The target was a UPF0261 domain-containing protein from Pseudomonadota.

Target sequence, possibly a single domain: MLAGALDLTTTEVCDLLFDGVLACGPERFDAIAHSQIPYVGSCGALDMVNFGSPATIPVKYADRLFYEHNAQVTLMRTTEQENIEMARWIGEKLNRCEGEVRFLIPEGGFSALDAPGQPFWDEKALQAFIHTLQETVIQTDKRRLVHYPFNINDPQFAQAAVENFKEIAKSPSH

Starting nanobody, numbered sequentially along the chain: DVQLQESGGGLVQAGGSLRLSCAASGSILSLNTIGWWRQAPGKEREFVARILFNRTTQLADSVKGRFTISIDSAENTLALQMNRLKPEDTAVYYCFAVLKDKYWGQGTQVTVSS

The predicted pose of the binder on its target:
Amino acid sequence: MLAGALDLTTTEVCDLLFDGVLACGPERFDAIAHSQIPYVGSCGALDMVNFGSPATIPVKYADRLFYEHNAQVTLMRTTEQENIEMARWIGEKLNRCEGEVRFLIPEGGFSALDAPGQPFWDEKALQAFIHTLQETVIQTDKRRLVHYPFNINDPQFAQAAVENFKEIAKSPSH
Amino acid sequence: DVQLQESGGGLVQAGGSLRLSCAASGSILSLNTIGWWRQAPGKEREFVARILFNRTTQLADSVKGRFTISIDSAENTLALQMNRLKPEDTAVYYCFAVLKDKYWGQGTQVTVSS
Repeated sequence: MLAGALDLTTTEVCDLLFDGVLACGPERFDAIAHSQIPYVGSCGALDMVNFGSPATIPVKYADRLFYEHNAQVTLMRTTEQENIEMARWIGEKLNRCEGEVRFLIPEGGFSALDAPGQPFWDEKALQAFIHTLQETVIQTDKRRLVHYPFNINDPQFAQAAVENFKEIAKSPSH
Repeated sequence: DVQLQESGGGLVQAGGSLRLSCAASGSILSLNTIGWWRQAPGKEREFVARILFNRTTQLADSVKGRFTISIDSAENTLALQMNRLKPEDTAVYYCFAVLKDKYWGQGTQVTVSS
């Protein structure tokens, strides 16, 4: 039995919504809502949609910003509007969770590519996600958004994630 | 900012060829994507061809086998070689680039007479 979940990279939501190759099912987060296990989540890699080789990218995305991860994986920067859509989708799912939930927001960016000076850095898209998530999530004593000034990949963010998990994993003895 | 200027449009008979060129104000090789879109009268703008950052080319199905896209790095220009032109290829052709933002040229008219 799981004592809780630590789920920092949620790129499958991005791929579900925007036709990426790593799409989750629409039931993503439903197990957390039903089980009420302690949950720490974050926005890792929501700056990107994952595609295969460049030849497989849908034509509707022909005017987008891409990055070649390798010969088999091409990444597409999500737009401001797509970040609004993702934040609403995730926020509404989090609102169905009645257990201990902390969703950690790395204000320094959602991936190594999504940092100042890096190819996918887009402050408007980042702020659109954060603002929309804040408007959507109904925070309670058990369901909280927690902001950090770090990038998702910074050691300080990883430490914060572990500390948040330890705090809420100890709480649910009842 | 990237400034893009197309040239090479004109009138051509069906079955003929044209070569479009696009000059860029900055290094064309530093762009994330560069390519061509077109817009026929009364229709939405549609993708024609592009070259990605890794020099991979992609062409719309409607032009595969007839059109070729290339970069001349020495002249810092993008080219679109259009062969076996059809009246359906009649459109304004736009050079298009992504560095971080999107940039469009002003367009060049291609008219294919039957």

All structures and outcomes here were computed predictions, and none was tested experimentally.

## Step 1: T33Q

Owing to T33Q in CDR1, the complex was predicted to strengthen. The threonine had only grazed target R64 and F66, whereas the glutamine formed hydrogen bonds to the backbone of target A62 and R64. Its longer side chain probably brought an amide within reach of that loop. The replacement entered the baseline, the best design so far.

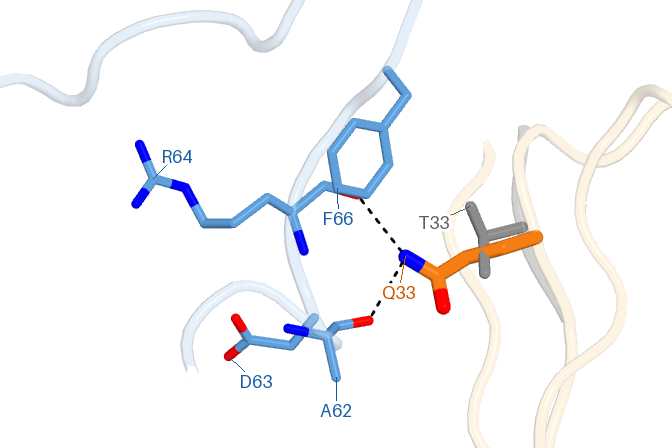
T33Q beside target A62, D63, R64 and F66, with the old side chain gray, the new one orange and target residues blue. Dashes in these pictures mark polar contacts in a single prediction; the text goes by what most predictions agree on, which may be fewer bonds.

## Step 2: Q58Y

Swapped into the baseline, Q58Y in CDR2 did not appreciably alter predicted binding. The glutamine had lain at the fringe of target P54 and A55, in a helix. The tyrosine packed against A55, but an alanine offers little surface, which may be why this added little. Q58 stayed.

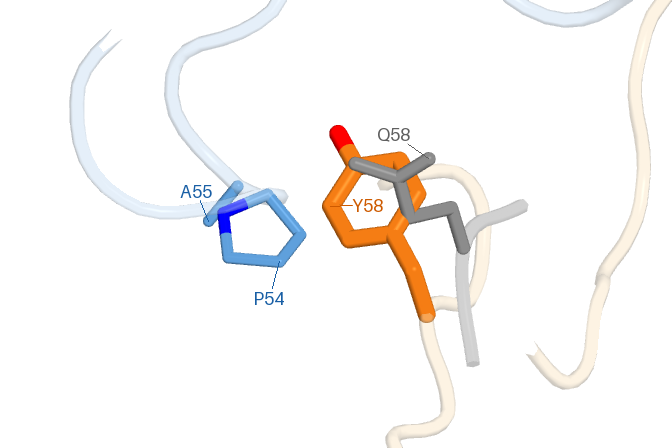
Q58Y with target P54 and A55.

## Step 3: N32Y

Predicted affinity for the N32Y variant went down sharply. This CDR1 asparagine had rested against target L65 and hydrogen-bonded to the backbone of F66, both in a strand. With tyrosine, no reliable binding pose emerged, so its contacts could not be read. A large ring may not have fitted where a small amide had approached the backbone. N32 was retained.

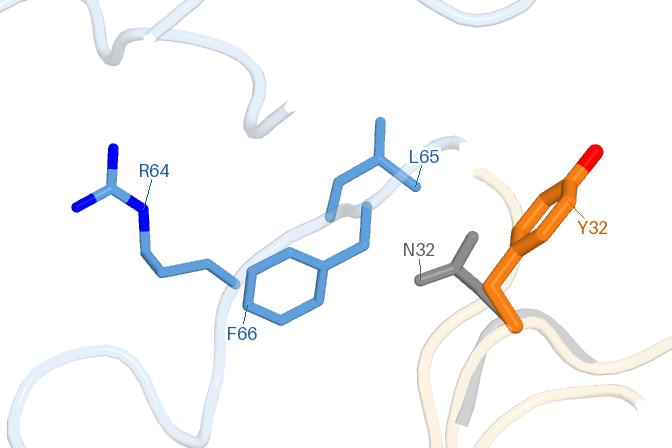
N32Y, with the variant laid onto the earlier design's pose, near target R64, L65 and F66.

## Step 4: N54L

With N54L in CDR2, the modelled complex became stronger. The asparagine had packed against target E68, while the leucine made no consistent contact with the target. The new contacts came from its neighbours: binder L52 packed against target F66, binder F53 against target T74, and binder R55 formed a salt bridge with target E68. The benefit therefore seemed indirect, perhaps because the loop resettled and left E68 free for the arginine. N54L was carried forward.

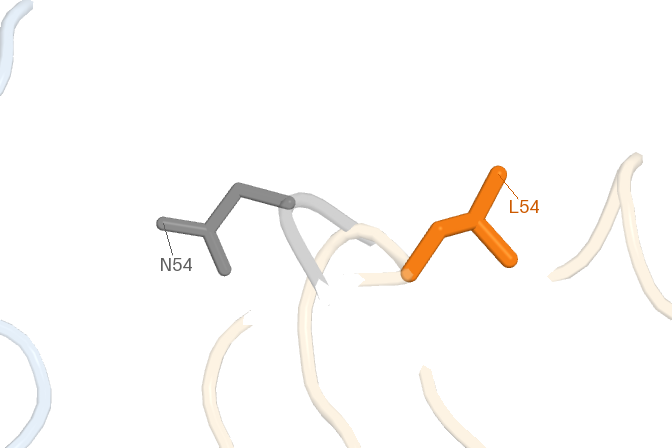
N54L, with the old binder laid onto the new pose and no target residue close enough to draw.

## Step 5: N32E

Introduced into the baseline, N32E severely impaired predicted binding. The glutamate barely reached target L65 and F66, losing the asparagine's packing and backbone hydrogen bond. It is longer, negatively charged and unable to donate a side-chain hydrogen bond, and any of these could have mattered. Together with the tyrosine result, this suggested a need for a compact amide. The replacement was dropped.

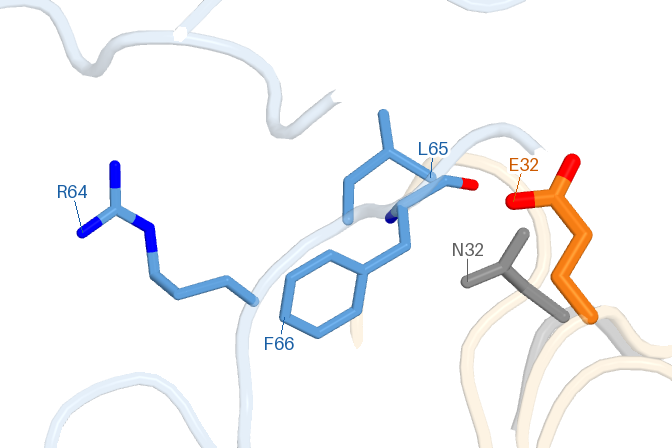
N32E with target R64, L65 and F66.

## Step 6: F96L

Predicted affinity for the F96L variant, in CDR3, stayed about the same. The leucine packed against target D63 as the phenylalanine had, so the contact apparently did not require an aromatic ring. The baseline kept F96.

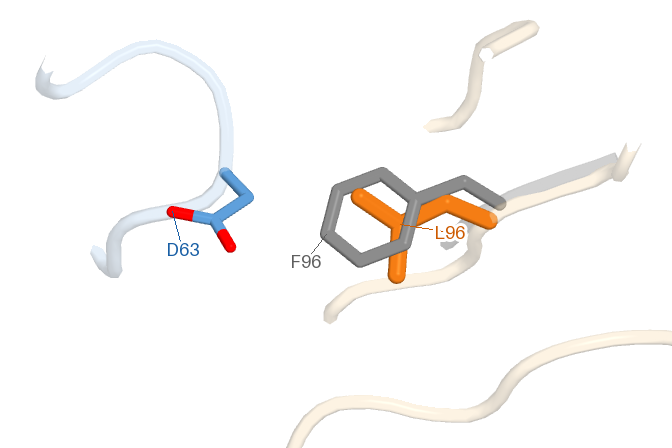
F96L with target D63.

## Step 7: N32D

Owing to N32D, the predicted complex weakened greatly. The aspartate only brushed target L65, and the hydrogen bond to the F66 backbone was gone. Binder Q33 also lost its bond to the backbone of target R64, while binder Q58 gained one to that of target A55.

Aspartate is nearly the same shape as asparagine, so size alone could not explain the results at this position. Tyrosine, glutamate and aspartate all lack the amide, whose NH2 group can donate to a backbone carbonyl, and that was the likeliest common cause. N32 stayed.

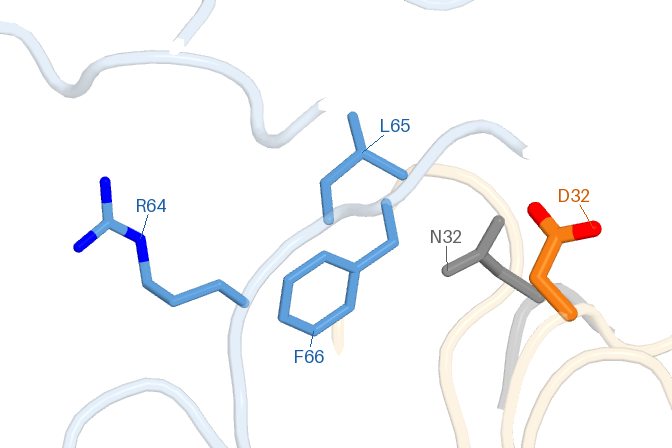
N32D with target R64, L65 and F66.

## Step 8: R50N

Placed in the baseline, R50N in CDR2 left predicted binding essentially unchanged. The arginine had hydrogen-bonded to the backbone of target A62, which the shorter asparagine scarcely reached. Elsewhere, binder K100 gained packing against target W121, and binder L52 lost its packing against target P54. The arginine's bond appeared dispensable, possibly because binder Q33 also held the A62 backbone. R50 was kept.

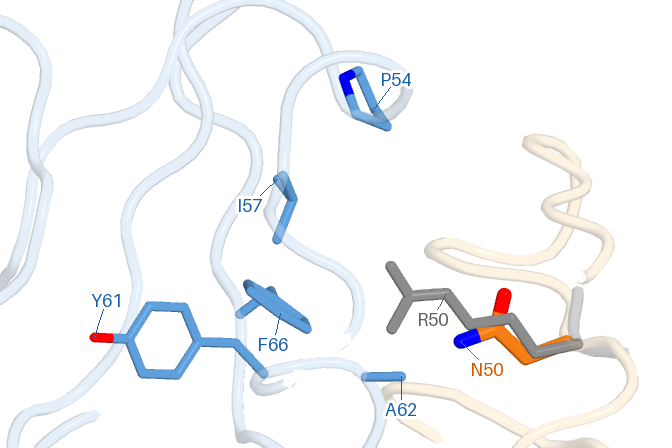
R50N with target P54, I57, Y61, A62 and F66.

## Step 9: Q33F

Predicted affinity for the Q33F variant fell steeply. The phenylalanine packed against target D63 and F66, and binder N32 gained packing against F66, but the glutamine's hydrogen bonds to the backbone of target A62 and R64 disappeared. Added packing seemed a poor substitute for them. Of the three residues seen here, only glutamine combined long reach with a polar tip, and it remained in the baseline.

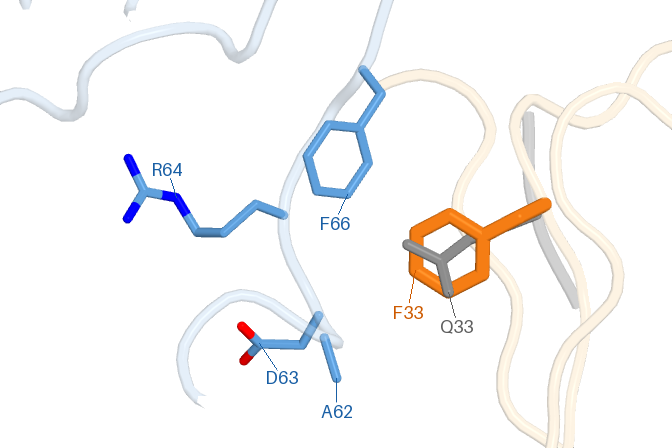
Q33F with target A62, D63, R64 and F66.

## Step 10: V98E

With V98E in CDR3, the complex was predicted to weaken drastically. The valine had packed against target L65, a hydrophobic pairing. The glutamate variant could not be placed on the target with confidence, so any explanation was tentative. Burying a charge against a leucine is costly, and the nearby target D63 may also have repelled it. V98 was retained.

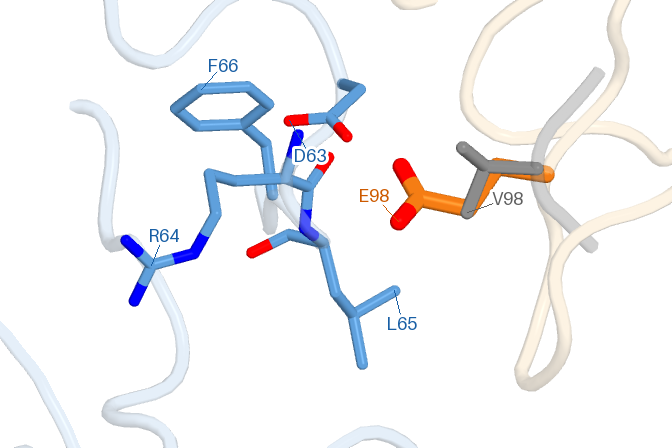
V98E with target D63, R64, L65 and F66.

## Step 11: R50E

Swapped into the baseline, R50E made little difference to predicted binding. The glutamate packed against target A62 in place of the arginine's backbone hydrogen bond. Binder Q33 gained packing against target F66, and binder T56 against target A55, while binder N32 lost both its packing against target L65 and its bond to the F66 backbone.

Given how poorly replacements of N32 had fared, the contacts did not readily explain this outcome. Still, position 50 had now tolerated positive, neutral and negative side chains. The baseline was unchanged.

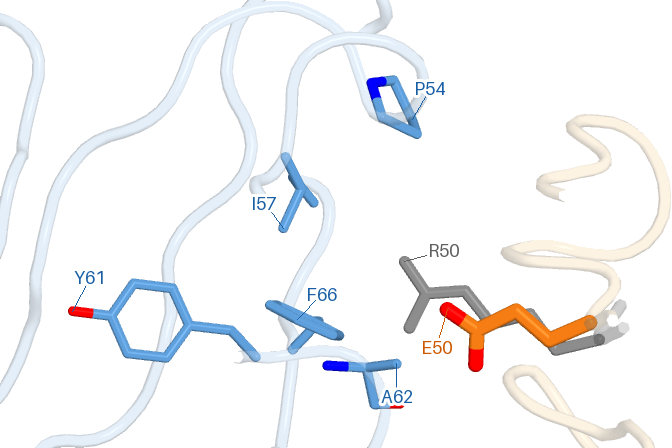
R50E with target P54, I57, Y61, A62 and F66.

## Step 12: L52W

Predicted affinity for the L52W variant, in CDR2, dropped markedly. The leucine had packed against target P54 and F66. The tryptophan kept both contacts and also reached target I57, so no lost contact accounted for the drop. The bulky indole may have crowded a space better suited to leucine. L52 stayed.

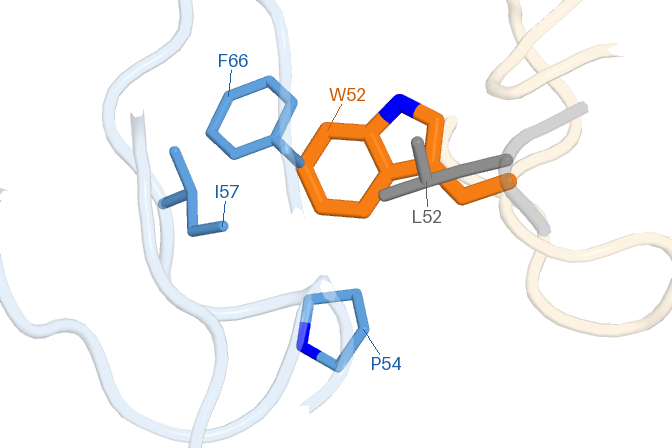
L52W with target P54, I57 and F66.

## Step 13: F53Y

Owing to F53Y in CDR2, the modelled complex weakened. The phenylalanine had lain along target strand residues F66, Y67 and E68 and against T74. The tyrosine kept the first three and added a hydrogen bond to the E68 backbone, but no longer packed against T74. Binder F47, in the framework, also lost its packing against target V59. The hydroxyl may have shifted the ring out of a close fit, costing more than the new bond returned. The replacement was not kept.

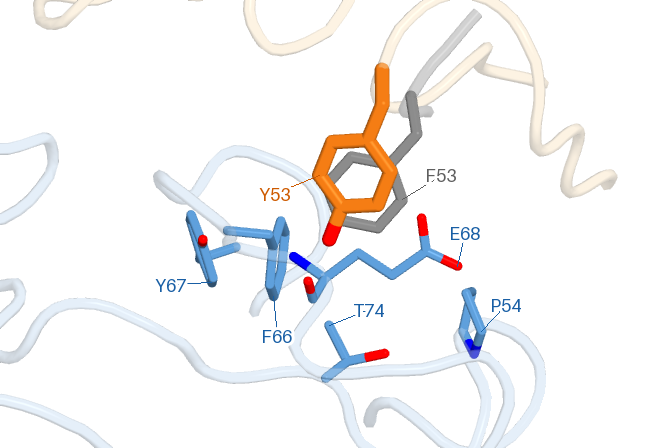
F53Y with target P54, F66, Y67, E68 and T74.

## Step 14: T56W

Introduced into the baseline, T56W in CDR2 boosted predicted binding. The threonine had packed only against target P54. The tryptophan kept that contact, extended to target A71 and hydrogen-bonded to target E68. Binder Q58 also gained packing against P54, although binder F47 lost its packing against target V59.

The indole probably suited this site because it offered both a broad nonpolar face and an NH donor for an acidic partner. Unlike position 52, this one seemed to have room for it. T56W joined the baseline.

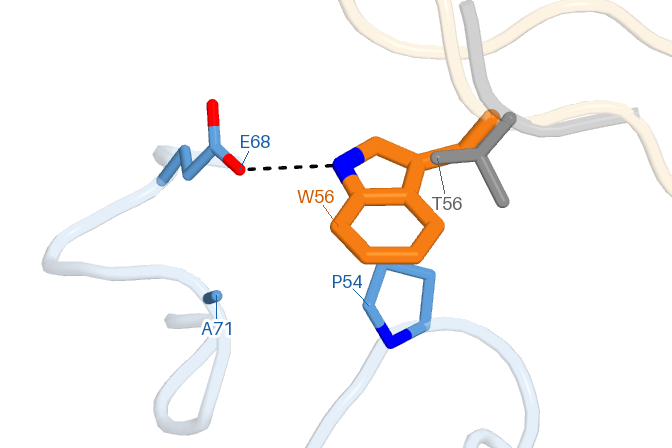
T56W with target P54, E68 and A71.

## Step 15: L29S

Predicted affinity for the L29S variant, in CDR1, held roughly level. Neither leucine nor serine made a persistent contact with the target, consistent with a position outside the interface. L29 was left in place.

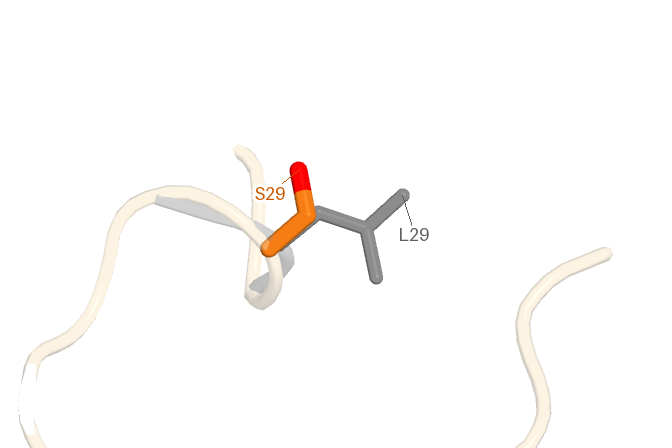
L29S, with no target residue close enough to draw.

## The resulting design

The best design carried T33Q, N54L and T56W. It was predicted to bind far better than the starting nanobody, with a confidently modelled interface.

Final sequence: DVQLQESGGGLVQAGGSLRLSCAASGSILSLNQIGWWRQAPGKEREFVARILFLRWTQLADSVKGRFTISIDSAENTLALQMNRLKPEDTAVYYCFAVLKDKYWGQGTQVTVSS

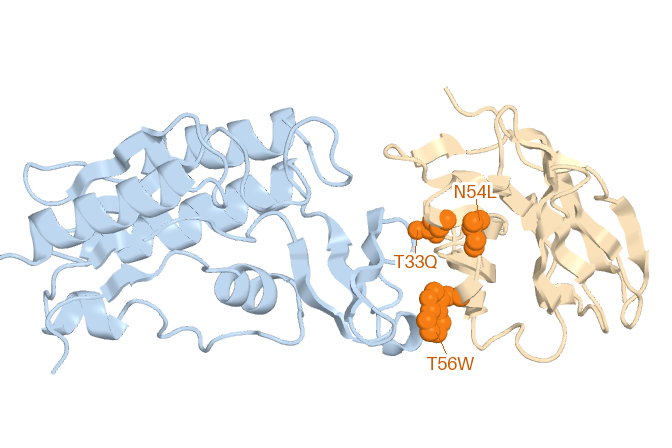
The whole final complex, with the target pale blue, the binder pale orange and side chains that differ from the start as orange spheres.

## What this target wants from a binder

The predictions favored a binder that engaged the target's loop and strand from A62 to E68 with backbone hydrogen bonds and closely fitted hydrophobic side chains. In CDR1, this meant amides: asparagine at 32 for the backbone of target F66, and glutamine at 33 for that of A62 and R64. In CDR3, it meant a small hydrophobic residue at 98 against target L65.

In CDR2, the predictions favored leucine at 52 against target P54 and F66, phenylalanine at 53 along the strand and T74, and tryptophan at 56 reaching P54, A71 and E68. Leucine at 54 seemed to help indirectly, allowing binder R55 to pair with target E68.

Binder positions 29, 50, 58 and 96 tolerated the replacements tried. Other binder contacts were never varied, so their importance remained open: W37 and F47 against target A62, K100 bonded to the backbone of target W121, and K102 in a salt bridge with target D63.

The predictions argued against acidic residues at binder positions 32 and 98, aromatic rings at 32 and 33, tryptophan at 52 and tyrosine at 53. Extra contacts alone did not ensure better predicted binding, and added bulk appeared to help only where there was room and a suitable partner.